Side-chain swaps in a nanobody against a Pseudozobellia receiver domain

The surface this nanobody covers is mostly helical and strongly acidic, with a few hydrophobic side chains among its glutamates. It belongs to a response regulator receiver domain-containing protein from Pseudozobellia. All structures and binding changes described here are computational predictions, not observations.

Target sequence: MRELLTDICIIDDDAISVFGLKRGLKKLYPSKDLDPVVFENGLDALEDFEQRRRDGQKLPTIIFIDLNMPVLGGWEFMDEFSNSHPSKETWPEIFIMSSSINPDDHEKARFYGLEGHYLTKPVNKETLEKVLPKAGRP

Starting nanobody: EVQLVESGGGLVQAGGSLGLSCSASGLTGRIVFMGWYRQAPGKQREFVARILSGGSTEYADTVKGRFTISRDNAKNTVYLQMNSLKPEDTAVYYCSSYVLGGGEYWGQGTLVTVSS

Backbone model:
Amino acid sequence: MRELLTDICIIDDDAISVFGLKRGLKKLYPSKDLDPVVFENGLDALEDFEQRRRDGQKLPTIIFIDLNMPVLGGWEFMDEFSNSHPSKETWPEIFIMSSSINPDDHEKARFYGLEGHYLTKPVNKETLEKVLPKAGRP
Amino acid sequence: EVQLVESGGGLVQAGGSLGLSCSASGLTGRIVFMGWYRQAPGKQREFVARILSGGSTEYADTVKGRFTISRDNAKNTVYLQMNSLKPEDTAVYYCSSYVLGGGEYWGQGTLVTVSS
Repeated sequence: MRELLTDICIIDDDAISVFGLKRGLKKLYPSKDLDPVVFENGLDALEDFEQRRRDGQKLPTIIFIDLNMPVLGGWEFMDEFSNSHPSKETWPEIFIMSSSINPDDHEKARFYGLEGHYLTKPVNKETLEKVLPKAGRP
Repeated sequence: EVQLVESGGGLVQAGGSLGLSCSASGLTGRIVFMGWYRQAPGKQREFVARILSGGSTEYADTVKGRFTISRDNAKNTVYLQMNSLKPEDTAVYYCSSYVLGGGEYWGQGTLVTVSS
């Protein structure tokens, strides 16, 4: 089994949000050489995962995905991803990132089994500390 | 080779209804979404509706509440039910499909004419 932070995927079209998340990860795990891959929409991520499958590569170990993106948004990504990977036990750890506390979005997260994986933006070290493992921290 | 074939176009009076269908064949990968675009004479092609393989839908504001997109995944077929048609809906309607690993494909189009 790969460690959780081995292969980090960020799906978010907002460069400020991506920078803040990367900074939060670096602050929480300063001794790790984390190099997240970033996609600006859900469709580009799905294409990468399909190429990985064709090349015999594994999915990311962890995904951070924003809800509001052009081309294919976060819930649309979850719909397509869950259909192509129906066994949840094979999923990456998936975290939803959102600027709002919309009850409908929390209900959708519950539908996918992601109740504890809903992160309110801005996602920073304090947010990540609550949901990511203590191992590998100073 | 991926082919999209539209059907169901024709002439209809304003206020009427018309159903379009589009079948995909020759797939090289999994369909992510299918949808409809339209192009009126002298205008740019515009989005009408799309449906993801899991059932999620999106509509252009100009057709919301009047048009319904649906699909039959077993037949790789998408349908567009158009109700309360207006002369402004007159256009060539194009089916589209995004195939994972293959990109976006288009049909040849079917003409819908809404008379006043």

Residues are numbered sequentially along each chain, not by an antibody scheme. Initially, the binder's CDR1 meets target Leu43 and Glu80, CDR2 lies along Val71, Glu76, Asp79 and Glu80, and CDR3 covers Leu43, Leu46, Glu47 and Glu50. Each step modifies the current lead, the best design so far, and is compared with it.

Step 1. The L52F, S56A variant is one to drop, with weaker predicted binding. In CDR2, Leu52 packs against target Glu76 and Glu80, whereas phenylalanine rests on Leu72. Ala56 lacks the hydroxyl that bonds to target Asp79. Binder Arg50 also loses its links to Val71 and Glu76, suggesting a wider disturbance of the loop.

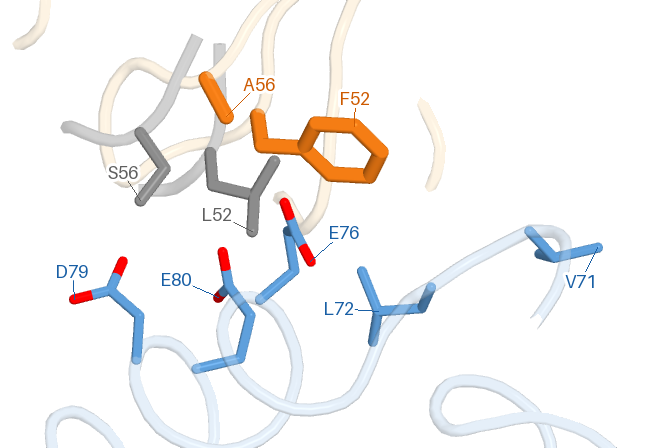
L52F and S56A near target Leu72, Glu76, Asp79 and Glu80, with old side chains gray, new ones orange and target residues blue. In every panel, a dashed line is a polar contact in that particular model; some don't hold up in repeat predictions, and the text doesn't count them.

Step 2. What V32L with R50Y does to predicted binding is reduce it sharply. Val32 in CDR1 sits against target Leu43 and Glu80, while Arg50 in CDR2 bonds to the Val71 backbone and pairs with Glu76. Tyrosine cannot form that salt bridge, but the variant has no reliable modelled position, so the cause is uncertain.

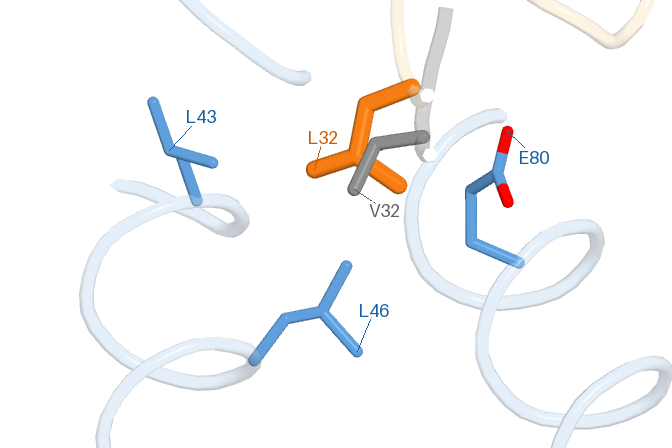
V32L near target Leu43, Leu46 and Glu80.

Step 3. Together, S56N, Y98S and G101S are a large predicted loss for binding. In the lead, Ser56 bonds to target Asp79, and CDR3's Tyr98 and Gly101 both bond to Glu47. Serine is probably too small to replace Tyr98's packing on Leu43 and Glu47, though the model cannot place this variant with confidence.

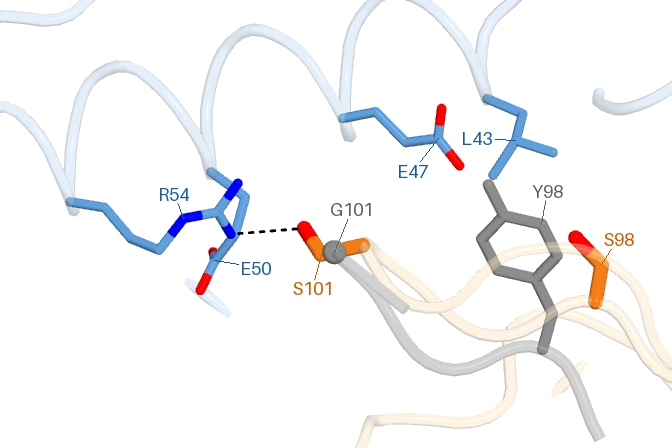
G101S and Y98S near target Leu43, Glu47, Glu50 and Arg54.

Step 4. Introducing L100M leaves predicted affinity about unchanged. Methionine, another flexible hydrophobic residue, covers the same target Leu46, Glu47 and Glu50 from CDR3. The lead keeps leucine.

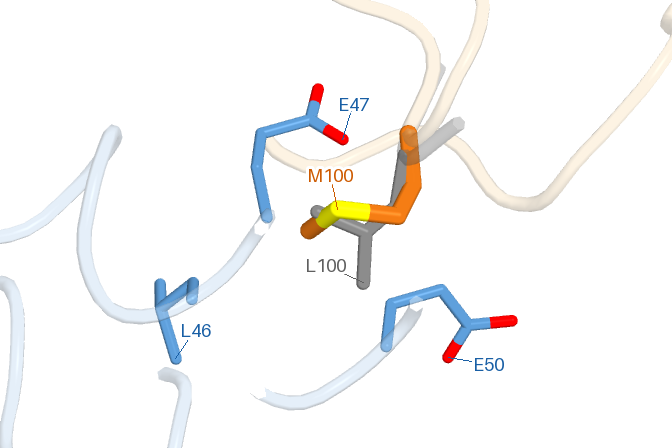
L100M beside target Leu46, Glu47 and Glu50.

Step 5. With S53R and G101P introduced, predicted affinity falls steeply. Arg53 in CDR2 trades serine's two hydrogen bonds to target Glu80 for a salt bridge. Proline has no backbone NH to donate, and position 101 loses its bond to Glu47. Binder Val32 and Leu100 lose some packing too, so the new charge pair apparently cannot cover the cost.

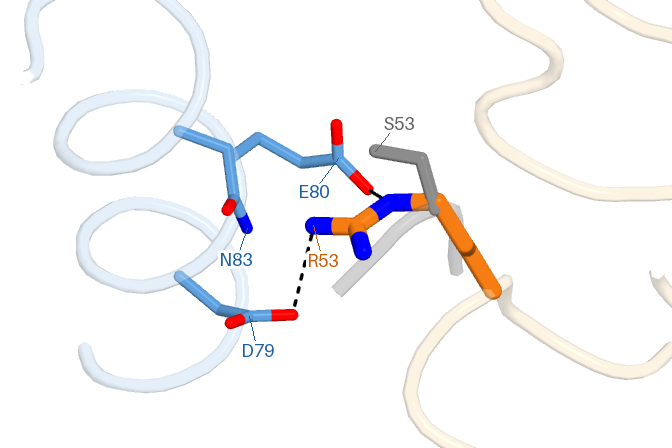
S53R near target Asp79, Glu80 and Asn83.

Step 6. The L52N, S56P, G101D variant looks like a far worse binder in the model, which finds no dependable pose. The swaps remove the leucine lying on target Glu76 and Glu80 and the hydroxyl bonded to Asp79, and put an acid where glycine meets Glu47. Charge repulsion is one plausible contributor.

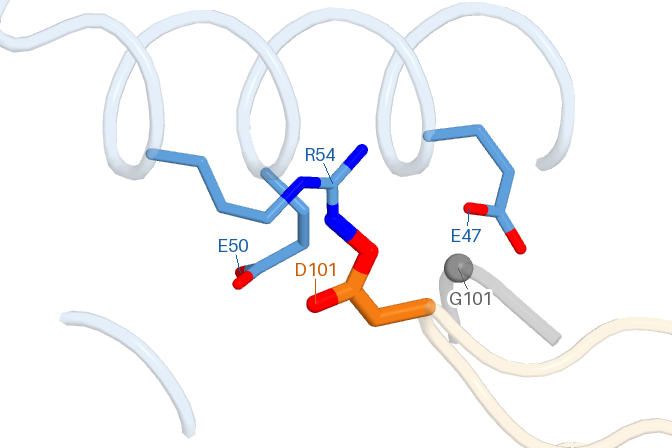
G101D near target Glu47, Glu50 and Arg54.

Step 7. The V32N, E58H, Y98N variant is another to drop, with much weaker predicted binding and no trustworthy pose. Histidine removes the CDR2 acid near target Glu76, which might be expected to help. However, two residues that cover target Leu43 become polar asparagines, probably a poor match for that greasy side chain.

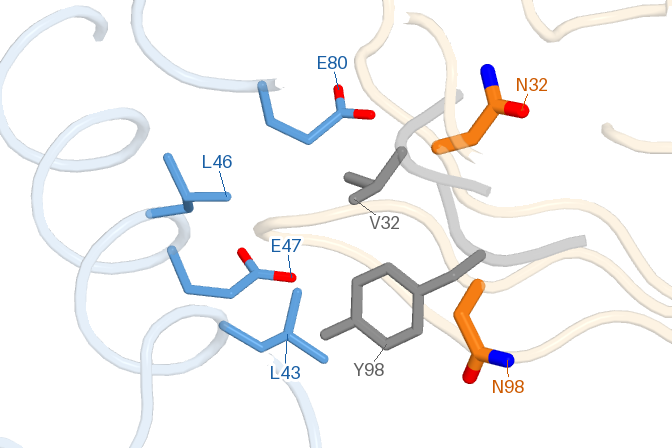
Y98N and V32N, laid onto the earlier design's pose, near target Leu43, Leu46, Glu47 and Glu80.

Step 8. What G101L does to predicted binding is improve it. Leucine keeps the backbone bond to target Glu47 and adds packing against Glu47, Glu50, Gln51 and Arg54. These polar residues have hydrocarbon stems, which likely give leucine a surface to cover. Binder Ser56 also gains a backbone bond to Asp79. This becomes the current lead.

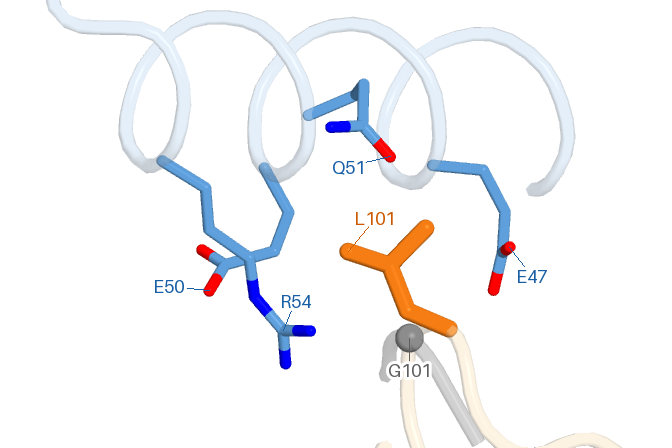
G101L beside target Glu47, Glu50, Gln51 and Arg54.

Step 9. The pair G54A and G55A is a predicted gain for binding. Both CDR2 glycines only graze the target. Ala54 now packs on Asp79 and makes a backbone bond to Glu80, while Ala55 makes no lasting contact and Ser56 gives up its new backbone bond. The contacts point to Ala54, although it is not tested alone. Both swaps carry forward.

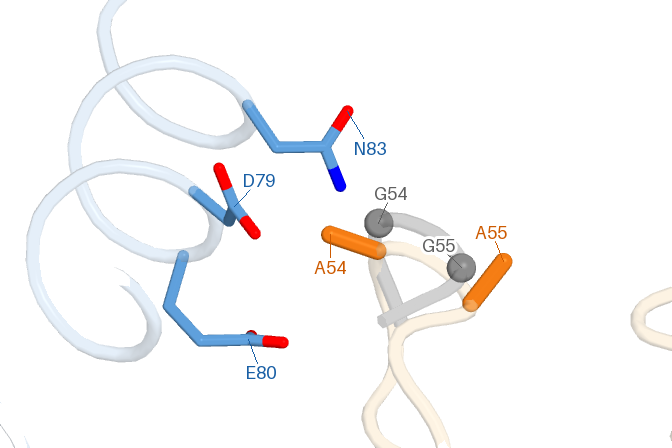
G54A and G55A near target Asp79, Glu80 and Asn83.

Step 10. Introducing F33W, E58Y and L101R greatly decreases predicted affinity. In CDR1, tryptophan only brushes the target Leu43 that phenylalanine packs against. Tyr58 gains packing on Glu76 and a bond to Asp79. Arg101 bonds to Gln51, but loses packing on it and on Glu50, and brings positive charge near target Arg54. The losses seem to outweigh the new bonds.

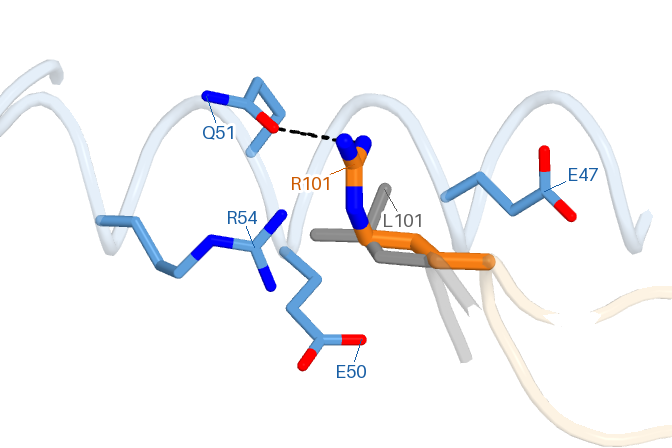
L101R beside target Glu47, Glu50, Gln51 and Arg54.

Step 11. With S56R introduced, predicted affinity falls. Arginine replaces the hydrogen bond to target Asp79 with a salt bridge and packs on Trp75 and Glu76, but also approaches the positive Lys108. Repulsion may contribute, yet these otherwise attractive contacts do not clearly explain the result.

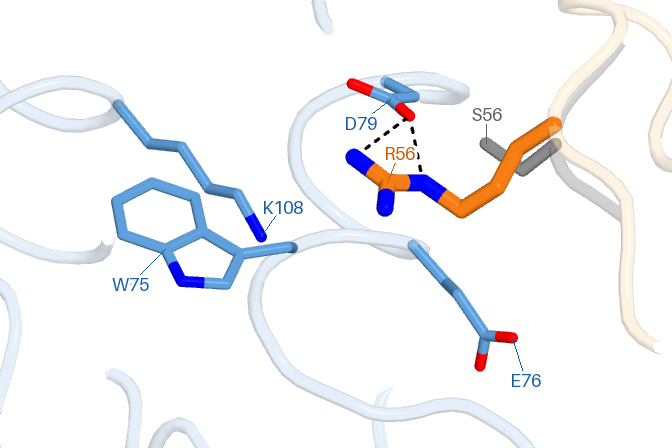
S56R near target Trp75, Glu76, Asp79 and Lys108.

Step 12. The F33M, V99Q variant looks like a worse binder in the model. Methionine still packs on target Leu43, and CDR3 position 99 remains only marginally in touch with Glu47. Elsewhere, binder Val32 loses Leu43 and Leu52 loses a contact with Leu72, so the cost may be indirect.

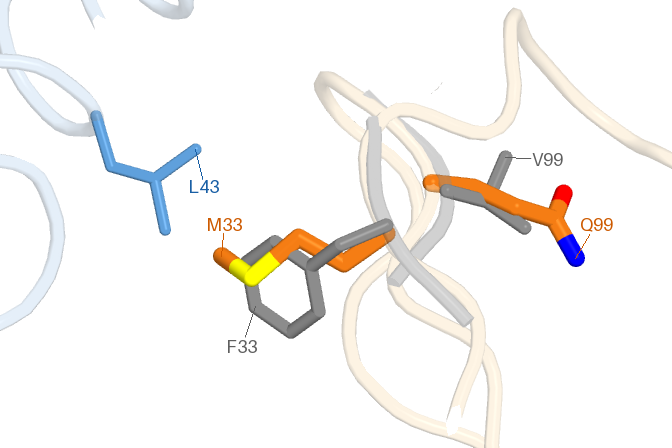
F33M and V99Q, with target Leu43.

Step 13. The A55G, S56R, L100I variant is a keeper, predicted to bind better, and becomes the current lead. Position 55 still has no stable contact, and isoleucine covers target Leu46, Glu47 and Glu50 as leucine does. Arg56 makes the same contacts as in step 11, including the approach to Lys108, and Ser53 loses one bond to Glu80. Glycine's flexibility may help accommodate arginine, or isoleucine may fit better. The contacts cannot say which.

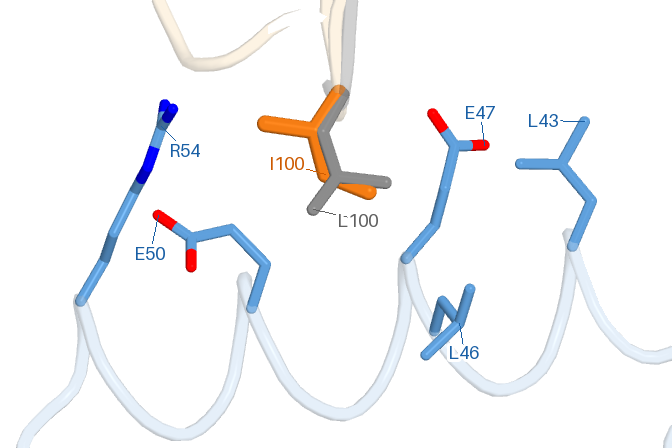
L100I near target Leu43, Leu46, Glu47, Glu50 and Arg54.

Step 14. What T28Q with L101V does to predicted binding is reduce it greatly. In CDR1, glutamine loses threonine's faint contact with target Arg54. Val101 keeps the backbone bond but stops packing on Glu47 and Gln51, suggesting it is too short. Binder Ala54 also loses packing on Glu80.

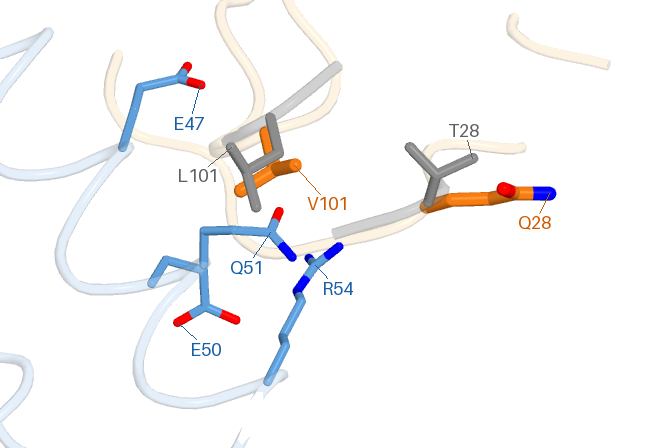
L101V and T28Q, with target Glu47, Glu50, Gln51 and Arg54.

Step 15. The combination S53H, R56Y and L101Q is a large predicted loss for binding. His53 loses the backbone bond to target Glu80, and Tyr56 keeps Glu76 but gives up Trp75 and the Asp79 salt bridge. Binder Arg50's salt bridge goes too. Gln101 exchanges packing on Glu47 for extra hydrogen bonds, apparently too little to compensate.

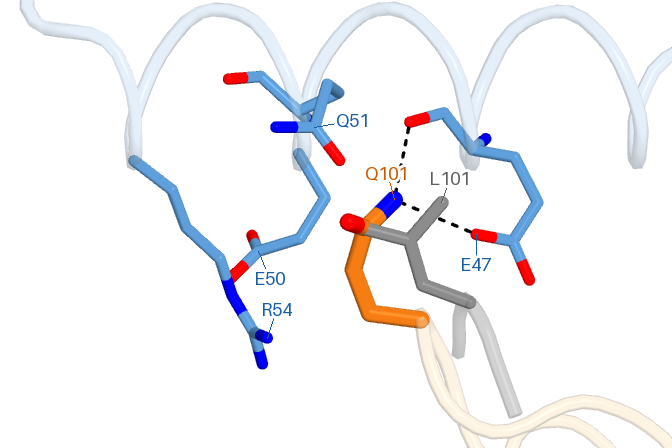
L101Q beside target Glu47, Glu50, Gln51 and Arg54.

Step 16. Introducing A54G and I100L, both reversions, sharply decreases predicted affinity. Glycine gives up packing on target Asp79, Glu80 and Asn83 and the backbone bond to Glu80, while leucine touches the same residues as isoleucine. Binder Arg50 loses its salt bridge, though Val32 and Ser53 regain contacts with Glu80. This fits a role for Ala54 without excluding one for Ile100.

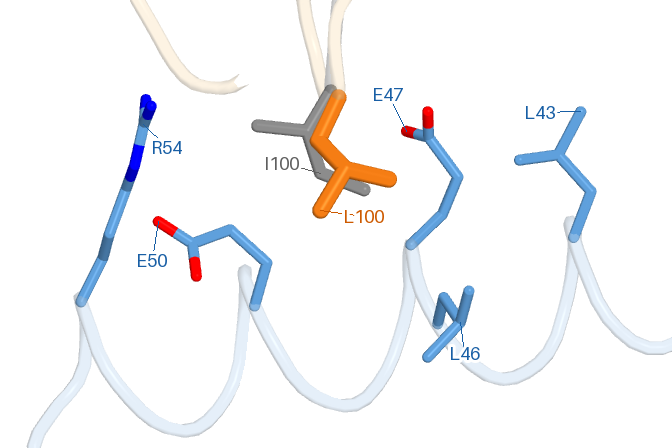
I100L near target Leu43, Leu46, Glu47, Glu50 and Arg54.

The best design overall comes from step 13 and carries G54A, S56R, L100I and G101L. It is predicted to bind far better than the starting nanobody, with a confidently modelled interface.

Final nanobody: EVQLVESGGGLVQAGGSLGLSCSASGLTGRIVFMGWYRQAPGKQREFVARILSAGRTEYADTVKGRFTISRDNAKNTVYLQMNSLKPEDTAVYYCSSYVILGGEYWGQGTLVTVSS

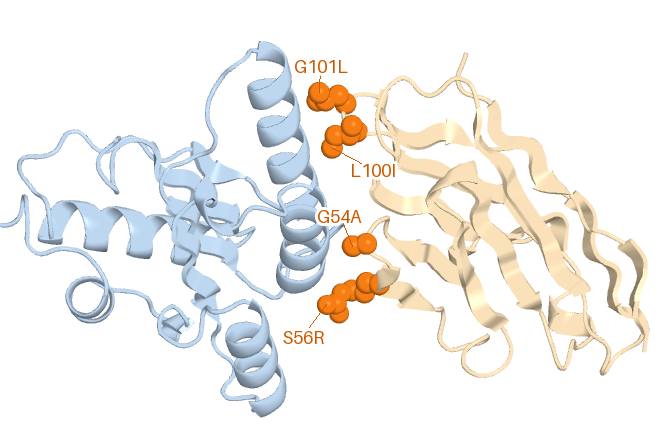
The whole final complex, with the target pale blue, the binder pale orange and side chains that differ from the start as orange spheres.

On this target, the predictions favor hydrophobic packing alongside well-placed polar bonds. In CDR3, they favor leucine at 101, keeping its backbone bond to target Glu47, a hydrophobic residue at 100 over Leu46, and Tyr98 across Leu43 and Glu47. Leu101 has the clearest support, since it improves predicted binding alone. In CDR1 and CDR2, the favored design keeps Val32 and Phe33, pairs Arg30 with target Glu80 and Arg50 with Glu76, and sets Leu52, Ser53 and Ala54 against Glu80. Arg56 pairs with Asp79, but is favored only in the company of Gly55 and Ile100.

The predictions argue against adding positive charge merely because the surface is acidic. They also disfavor variants with small polar residues at 98, bulky ones at 53, or proline, charged, polar or shorter replacements for leucine at 101, although those warnings all rest on combined swaps.